The target was the DUF7674 domain-containing protein.

Target sequence: MTEHELNAILMDAFPELKEELTLYMEEDGDGMDTGCFLTHEDVLHPFIDQAFKDEDQQILKRVGAYVERLLNLNDEYAENVAIVGIVEWIALDRPPLASLIPFGPKAQAAISEYRAEGNAQ

Starting antibody Fv, numbered sequentially along each chain: VH: DVQLQESGPSLVKPSQTLSLTCSVTGDSIEDYAWSWIRKFPGNRLEYMGYVAWDGGTFYNPSLKSRISITRDTSKNQYYLDLNSVTTEDTATYYCANGRSPYWGQGTLVTVSA VL: DIVLTQSPATLSVTPGNSVSLSCRASQSIYGVVHWYQQKSHESPRLLIKYQKALESGIPSRFSGSGSGTDFTLSINSVETEDFGMYFCQQYLVLPYTFGGGTKLEIK

Predicted starting complex, target first:
Amino acid sequence: MTEHELNAILMDAFPELKEELTLYMEEDGDGMDTGCFLTHEDVLHPFIDQAFKDEDQQILKRVGAYVERLLNLNDEYAENVAIVGIVEWIALDRPPLASLIPFGPKAQAAISEYRAEGNAQ
Amino acid sequence: DVQLQESGPSLVKPSQTLSLTCSVTGDSIEDYAWSWIRKFPGNRLEYMGYVAWDGGTFYNPSLKSRISITRDTSKNQYYLDLNSVTTEDTATYYCANGRSPYWGQGTLVTVSA
Amino acid sequence: DIVLTQSPATLSVTPGNSVSLSCRASQSIYGVVHWYQQKSHESPRLLIKYQKALESGIPSRFSGSGSGTDFTLSINSVETEDFGMYFCQQYLVLPYTFGGGTKLEIK
């Protein structure tokens, strides 16, 4: 899966971010080919943080659905963006979000693995 | 501002346990994962492991039988214990925020008879 | 473990000239690579995250590029304050790993 394709999925899932993503991608210089770890960290993460501050449970539900959508693509890049780019960030750096976001079964399994002894999956 | 400071002995004898403390100021350690990283003579860096906010841990497999990372949230500190050290464990030890760019100043620990 | 190979090991440069430092990963890491600077007796300082994103407070003469397994840190018009060690780090797969470093020194 390409950066273009995954960034398009991000814009589809969060249409309210479309303008901010477009501006970010213009500053980046690569447009829709901008690295997806960057678009998720610099645009999606602040959006999730704001939803937490605003107690916007509807946005948090959409985040959970988005992560499961990426994991269900059965694509290594999409899986890495979902797990490392979103789930790991929440599990290690945003603990309250781990209980507030209604994650599906694949994401819940990944969160549990960051708390086990030994190697994280 | 988050600040991290390592403390502990600068000299440890072979076969003993190396024990270090990281004191964190400017934020609560309950909010993040906290790591230990070491730099060997010759500039090789090794990620040793972390302790997460809920006490869960990850340890580098190269160290798994010897390493323990723990925390005390009431003191806002976390700790490294490395058992059965040898001269090959001589390094500068850094505490660091898990995914954040915050690093401590580092403390040199020499393992020598 | 993912191996990061940095080259050259040492790079001598006259201030004012431009340089590029290489980091090669043993497998694709999707740009999940950071660049650090470490001067003598200091802790590492994050310069670049995710191969190209400049950290706040880092001069614009630093830039990063690459794809897949090959990543480059570039410094336009090196200044005397830039001399020191440079490390790349991947953080896609635990344990996170570092390159062996490139020493940037005055020619």
């Amino acid at each position: 899966m390409t950066e273009h394709e995954l960034n398009a999925i991000l814009m589809d899932a969060f249409p309210e971010l479309k303008e901010e993503l477009t501006l970010y991608m213009e500053e980046d210089g690569d447009g829709m080919d901008t690295g997806c770890f960057l678009t998720h960290e610099d645009v999606l993460h602040p959006f999730i943080d704001q939803a937490f501050k605003d107690e916007d449970q509807q946005i948090l539900k959409r985040v959970g659905a988005y992560v499961e959508r990426l994991l269900n693509l059965n694509d290594e890049y999409a899986e890495n963006v979902a797990i490392v780019g979103i789930v790991e960030w929440i599990a290690l750096d945003r603990p309250p979000l781990a209980s507030l976001i209604p994650f599906g079964p694949k994401a819940q399994a990944a969160i549990s693995e960051y708390r086990a002894e030994g190697n994280a999956q | 501002d988050v600040q991290l400071q390592e403390s502990g002995p600068s000299l440890v004898k072979p076969s003993q346990t190396l024990s270090l403390t990281c004191s964190v100021t400017g934020d609560s350690i309950e909010d993040y994962a906290w790591s230990w990283i070491r730099k060997f003579p010759g500039n090789r860096l090794e990620y040793m492991g972390y302790v997460a906010w809920d006490g869960g841990t990850f340890y580098n497999p190269s160290l798994k039988s010897r390493i323990s990372i723990t925390r005390d949230t009431s003191k806002n500190q976390y700790y490294l214990d490395l058992n059965s050290v040898t001269t090959e464990d001589t390094a500068t030890y850094y505490c660091a925020n898990g995914r954040s760019p915050y690093w401590g100043q580092g403390t040199l620990v020499t393992v020598s008879a | 473990d993912i191996v990061l190979t940095q080259s050259p090991a040492t790079l001598s440069v006259t201030p004012g000239n431009s340089v590029s430092l290489s980091c090669r990963a043993s497998q694709s890491i999707y740009g999940v690579v950071h660049w650090y600077q470490q001067k003598s007796h200091e802790s590492p300082r994050l310069l670049i995250k995710y191969q190209k994103a400049l950290e706040s407070g880092i001069p614009s003469r630093f830039s990063g590029s690459g794809s897949g397994t090959d990543f480059t840190l570039s410094i336009n018009s090196v200044e005397t304050e830039d001399f020191g060690m440079y490390f790349c780090q991947q953080y896609l797969v635990l344990p996170y790993t570092f390159g062996g470093g490139t020493k940037l020194e005055i020619k």

All structures and binding effects described here were computed, and none were measured.

## Mutant 1

Arginine in place of heavy-chain Tyr50, with lysine in place of light-chain Tyr30, was predicted to weaken binding greatly. In the starting design, Tyr50 lay against target Leu92 and hydrogen-bonded to the Tyr114 backbone, while Tyr30 met target Phe37, Tyr77 and Glu76. Flexible, charged side chains may have been poor substitutes for those rings, but the mutant could not be placed reliably on the target.

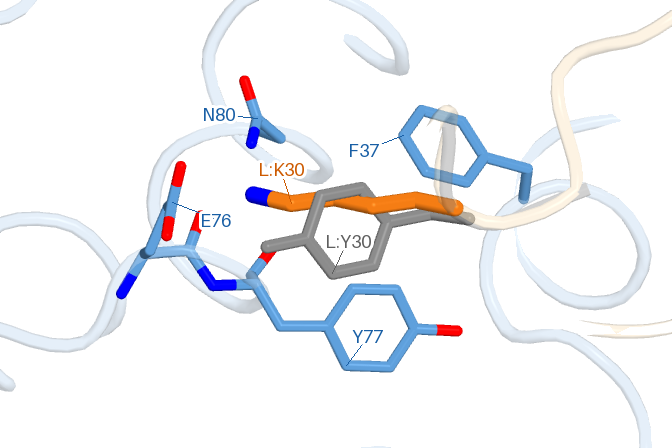
Lysine (orange) in place of light-chain Tyr30 (gray), overlaid on the earlier pose, with target Phe37, Glu76, Tyr77 and Asn80 in blue. Dashes in these pictures mark polar contacts in a single prediction; only those that persist from model to model count as bonds in the text.

## Mutant 2

With glutamate in place of heavy-chain Tyr32 and leucine in place of light-chain Val32, computed binding went down sharply. The original residues rested against target Asp93 and Phe37, respectively. The new pose was uncertain, so repulsion from Asp93 and crowding at Phe37 were only possible explanations.

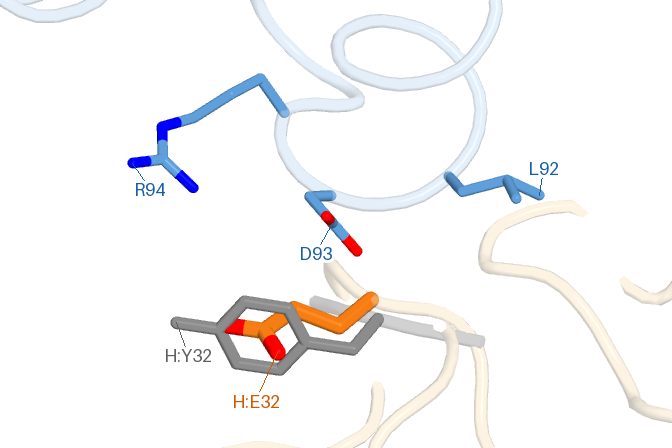
Glutamate in place of heavy-chain Tyr32, with target Leu92, Asp93 and Arg94.

## Mutant 3

Asparagine in place of light-chain Tyr30 and phenylalanine in place of light-chain Leu92 were together predicted to be harmful. The pair removed the ring beside target Phe37 and Tyr77 and enlarged the residue touching target Asn80. No dependable pose emerged to explain the loss, and the starting design remained the current lead.

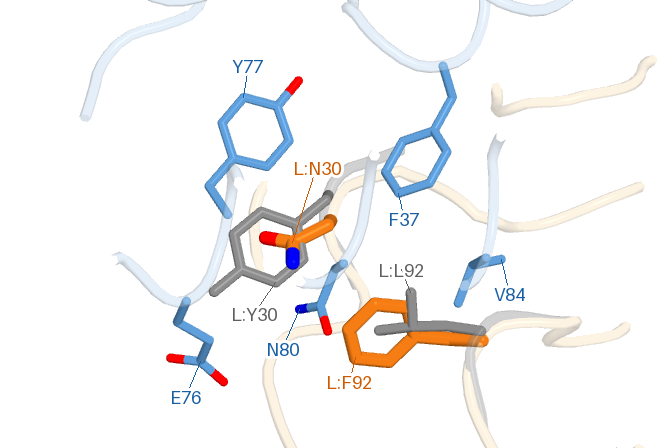
Asparagine and phenylalanine in place of light-chain Tyr30 and Leu92, with target Phe37, Tyr77 and Asn80.

## Mutant 4

Aspartate in place of light-chain Tyr30, with glycine in place of light-chain Tyr91, was predicted to strengthen binding greatly. In CDR-L1, Asp30 kept contact with target Tyr77, gave up Phe37 and Glu76, and hydrogen-bonded to Asn80, whose amide suits a carboxylate.

Position 91 only grazed the target before and after, but neighboring light-chain Leu92 now reached target Val84, perhaps because glycine let the loop settle differently. Either mutation could have driven the gain, and both entered the current lead.

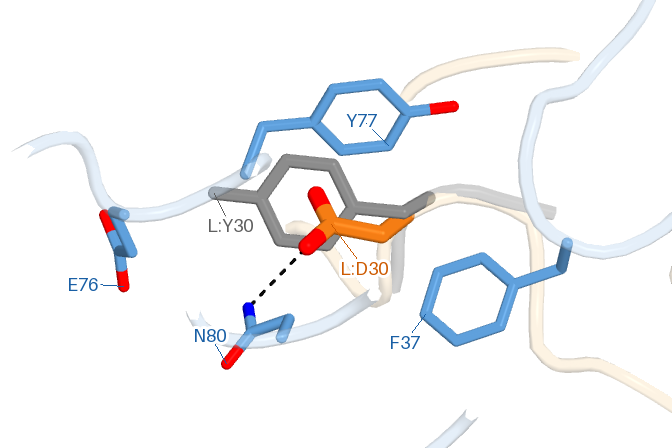
Aspartate in place of light-chain Tyr30, with target Phe37, Glu76, Tyr77 and Asn80.

## Mutant 5

Tryptophan in place of heavy-chain Asp54 and isoleucine in place of light-chain Tyr50 sent computed binding down. Trp54 lay against target Ala91, Tyr114 and Arg115 but lost the salt bridge to Arg115. Ile50 kept the tyrosine's packing partners but could not hydrogen-bond to target Glu41. Nonpolar contact apparently did not repay the lost polar bonds.

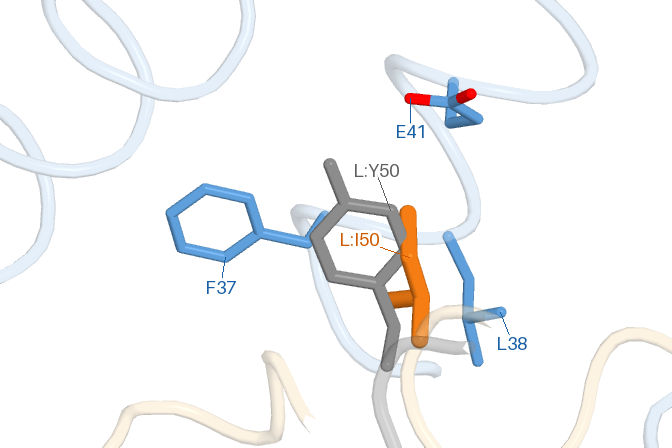
Isoleucine in place of light-chain Tyr50, with target Phe37, Leu38 and Glu41.

## Mutant 6

Lysine in place of heavy-chain Thr57, with asparagine in place of light-chain Val32, was predicted to be harmless but no improvement. Position 57 lost its hydrogen bonds to the backbone of target Ala116 and Gly118, while Asn32 still touched target Phe37. New packing elsewhere may have compensated. Neither mutation was kept.

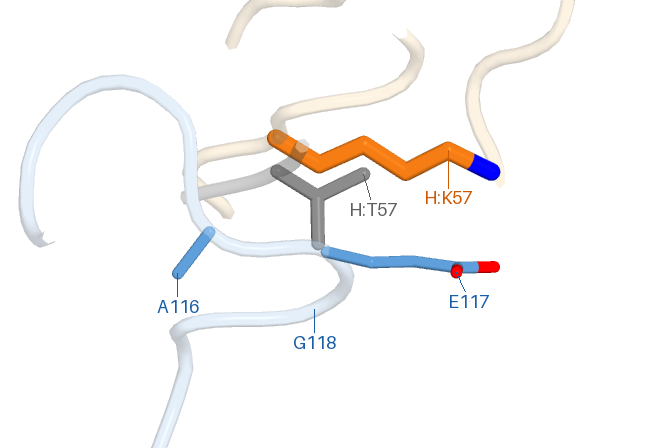
Lysine in place of heavy-chain Thr57, with target Ala116, Glu117 and Gly118.

## Mutant 7

With asparagine in place of heavy-chain Asp31 and glutamine in place of heavy-chain Trp53, computed binding went up. Gln53 stayed against target Pro95 but gave up the tryptophan's contacts with Ala91 and Arg115, and position 31 remained at the fringe of the interface.

Elsewhere, heavy-chain Arg99 gained a salt bridge to target Asp93. Removing a negative charge near Asp93 may have helped, although the mutations were not tested separately. This became the current lead.

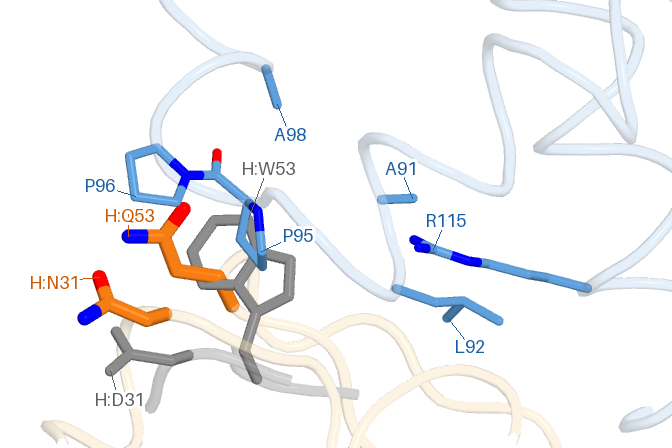
Glutamine and asparagine in place of heavy-chain Trp53 and Asp31, with target Ala91, Pro95 and Arg115.

## Mutant 8

Tyrosine in place of heavy-chain Phe58 and glycine in place of light-chain Ala53 left computed binding about the same. Either ring rested on target Gly118, and either small residue only brushed target Leu38. The current lead stayed as it was.

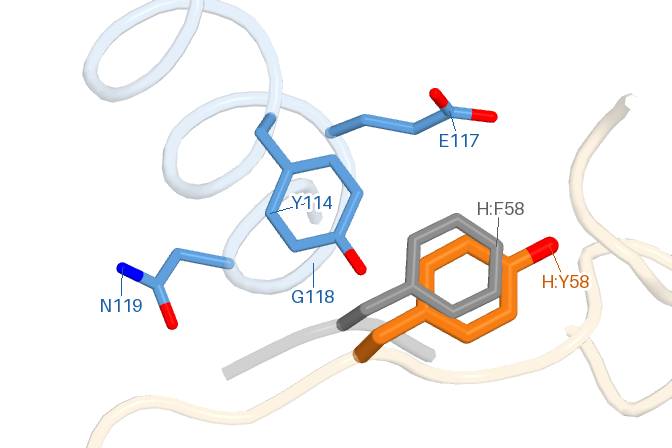
Tyrosine in place of heavy-chain Phe58, with target Tyr114, Glu117 and Gly118.

## Mutant 9

Arginine in place of heavy-chain Tyr32, with tryptophan back in place of heavy-chain Gln53, was predicted to make little difference. Packing on target Asp93 and Pro95 persisted. Arg32 sat near the similarly charged target Arg94, and heavy-chain Arg99 lost its bridge to Asp93, but restored hydrogen bonds to the target backbone may have offset those costs. The pair was not carried forward.

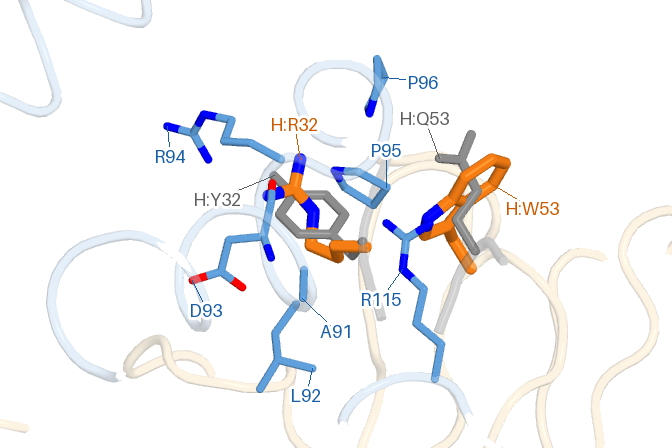
Arginine and tryptophan in place of heavy-chain Tyr32 and Gln53, with target Asp93, Arg94 and Pro95.

## Mutant 10

Serine in place of heavy-chain Phe58 and glycine in place of light-chain Tyr96 were predicted to weaken binding. Ser58 no longer covered target Gly118, and Gly96 lost the tyrosine's hydrogen bond to target Glu88. Light-chain Leu94 gained contact with Glu88, but that was seemingly too little to replace the missing rings.

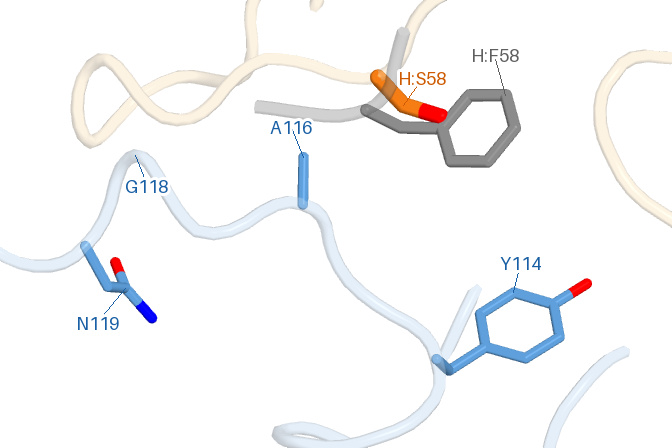
Serine in place of heavy-chain Phe58, with target Tyr114, Ala116 and Gly118.

## Mutant 11

Arginine in place of heavy-chain Pro101, with glycine in place of light-chain Ala53, was predicted to be helpful. The CDR-H3 proline had made no lasting contact, whereas Arg101 formed a salt bridge with target Glu41, and light-chain Lys49 lost its own bridge to that residue.

Gly53 still only skimmed target Leu38 and had been part of a neutral pair in mutant 8, so the arginine seemed the likelier contributor. Both mutations joined the current lead.

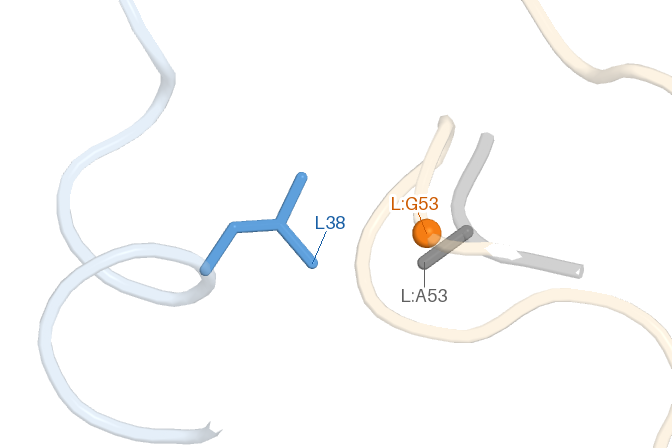
Glycine in place of light-chain Ala53, with target Leu38.

## Mutant 12

With asparagine in place of heavy-chain Arg99 and aspartate in place of light-chain Val32, computed binding went down steeply. Arg99 had bridged to target Glu41 and Asp93 while lying against Trp89 and Leu92. The short, neutral asparagine offered only a hydrogen bond to Asp93.

Asp32 also largely lost contact with target Phe37. Both mutations shed packing and made the antibody more negative against an acidic surface, which probably explained the drop.

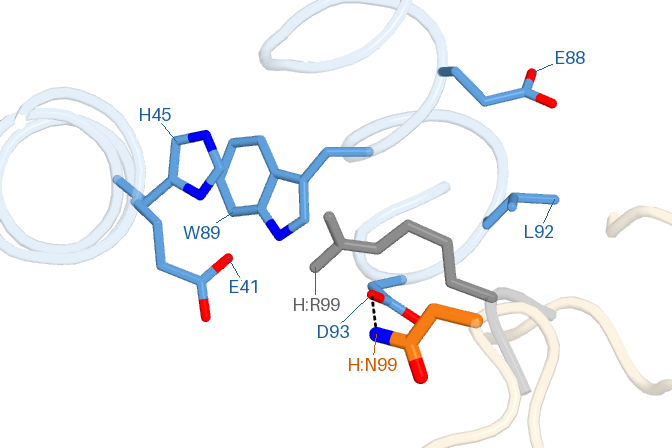
Asparagine in place of heavy-chain Arg99, with target Glu41, Trp89, Leu92 and Asp93.

## Mutant 13

Alanine in place of heavy-chain Tyr32 and aspartate in place of heavy-chain Ala52 were predicted to be roughly neutral. Ala32 lost the ring's packing on target Asp93, while Asp52 gained a salt bridge to target Arg115. The effects may have canceled, and neither mutation was kept.

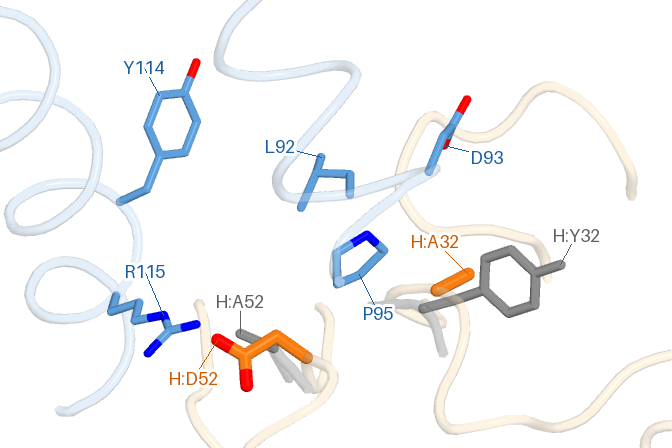
Alanine and aspartate in place of heavy-chain Tyr32 and Ala52, with target Asp93 and Arg115.

## Mutant 14

Tyrosine in place of heavy-chain Phe58, now with leucine in place of light-chain Glu55, hardly moved computed binding. Phe58 had no stable contact in the current lead, and Tyr58 reached target Glu117 without evident benefit. Position 55 engaged the target in neither form, and the lead was unchanged.

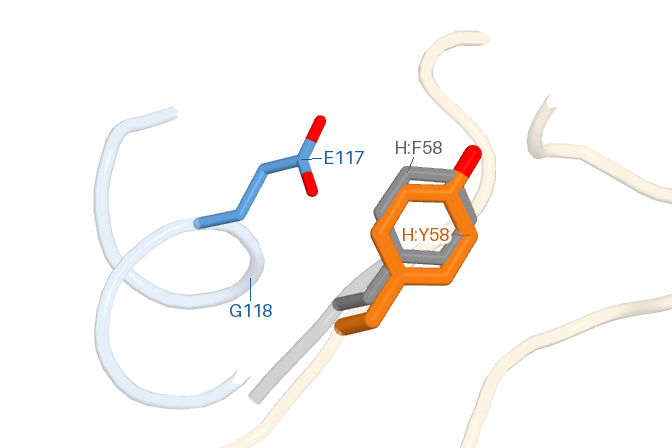
Tyrosine in place of heavy-chain Phe58, with target Glu117 and Gly118.

## Mutant 15

Aspartate in place of heavy-chain Ala52 and histidine in place of heavy-chain Gln53 were predicted to neither strengthen nor weaken binding. This time Asp52 only grazed target Arg115, suggesting that its earlier salt bridge was not robust. His53 rested on target Pro95 as glutamine had. The current lead held.

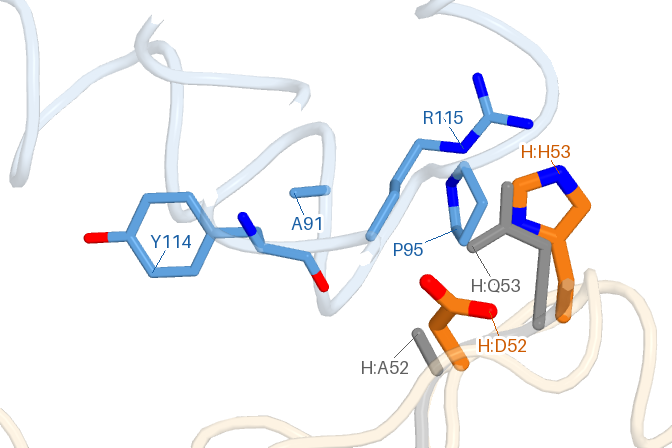
Histidine and aspartate in place of heavy-chain Gln53 and Ala52, with target Pro95 and Arg115.

## Mutant 16

With histidine in place of heavy-chain Gln53 and tyrosine in place of heavy-chain Phe58, computed binding stayed about level. His53 preserved the contact with target Pro95 and Tyr58 again touched target Glu117, matching their behavior in earlier neutral pairs. Neither was adopted.

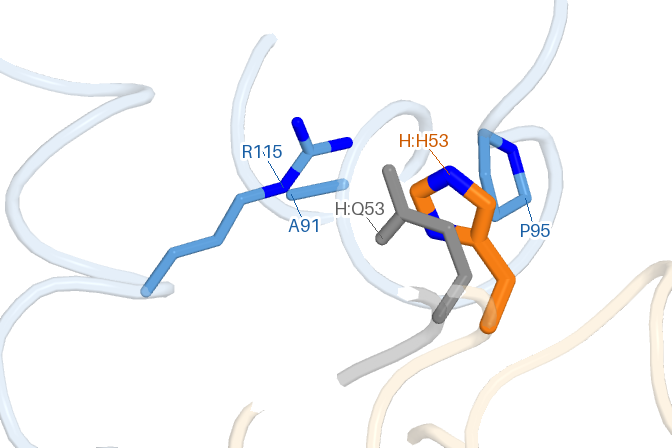
Histidine in place of heavy-chain Gln53, with target Ala91, Pro95 and Arg115.

## The final design

Mutant 11 was the best overall, with far stronger predicted binding than the start. It carried heavy-chain Asn31, Gln53 and Arg101, and light-chain Asp30, Gly53 and Gly91.

Final sequence: VH: DVQLQESGPSLVKPSQTLSLTCSVTGDSIENYAWSWIRKFPGNRLEYMGYVAQDGGTFYNPSLKSRISITRDTSKNQYYLDLNSVTTEDTATYYCANGRSRYWGQGTLVTVSA VL: DIVLTQSPATLSVTPGNSVSLSCRASQSIDGVVHWYQQKSHESPRLLIKYQKGLESGIPSRFSGSGSGTDFTLSINSVETEDFGMYFCQQGLVLPYTFGGGTKLEIK

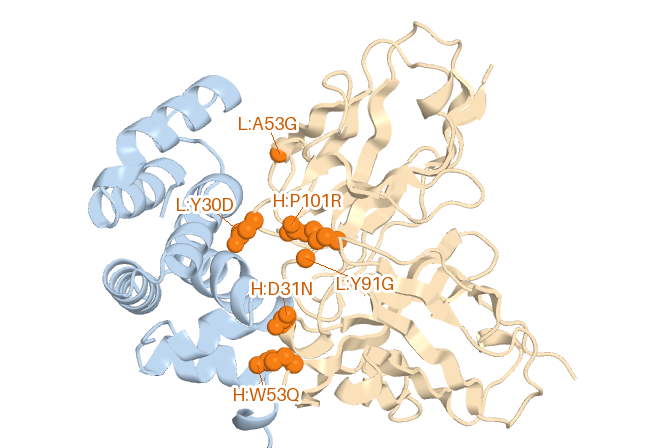
The whole final complex, with the target in pale blue, the antibody in pale orange and the mutated side chains as orange spheres.

## What the predictions favored

The predictions favored positive side chains facing the target's acidic residues. Heavy-chain Arg99 paired with target Glu41 and Asp93, heavy-chain Arg101 with Glu41, light-chain Lys49 with Asp42, and light-chain Lys52 with target Asp28 and Asp30. Aspartate fitted where it had a partner, at heavy-chain 54 opposite target Arg115 and light-chain 30 opposite target Asn80.

Tyrosines carried much of the remaining interface: light-chain Tyr50 and Tyr96 hydrogen-bonded to target Glu41 and Glu88, and heavy-chain Tyr50 covered target Leu92. Other positions were more forgiving. Heavy-chain 53 accepted glutamine, histidine or tryptophan, heavy-chain 58 phenylalanine or tyrosine, and light-chain 32 valine or asparagine.

Because mutations came in pairs, individual blame remained uncertain. Still, the predictions argued against replacing those tyrosines, shortening heavy-chain Arg99, trading polar bonds for nonpolar bulk, or putting a negative charge at position 32 of either chain.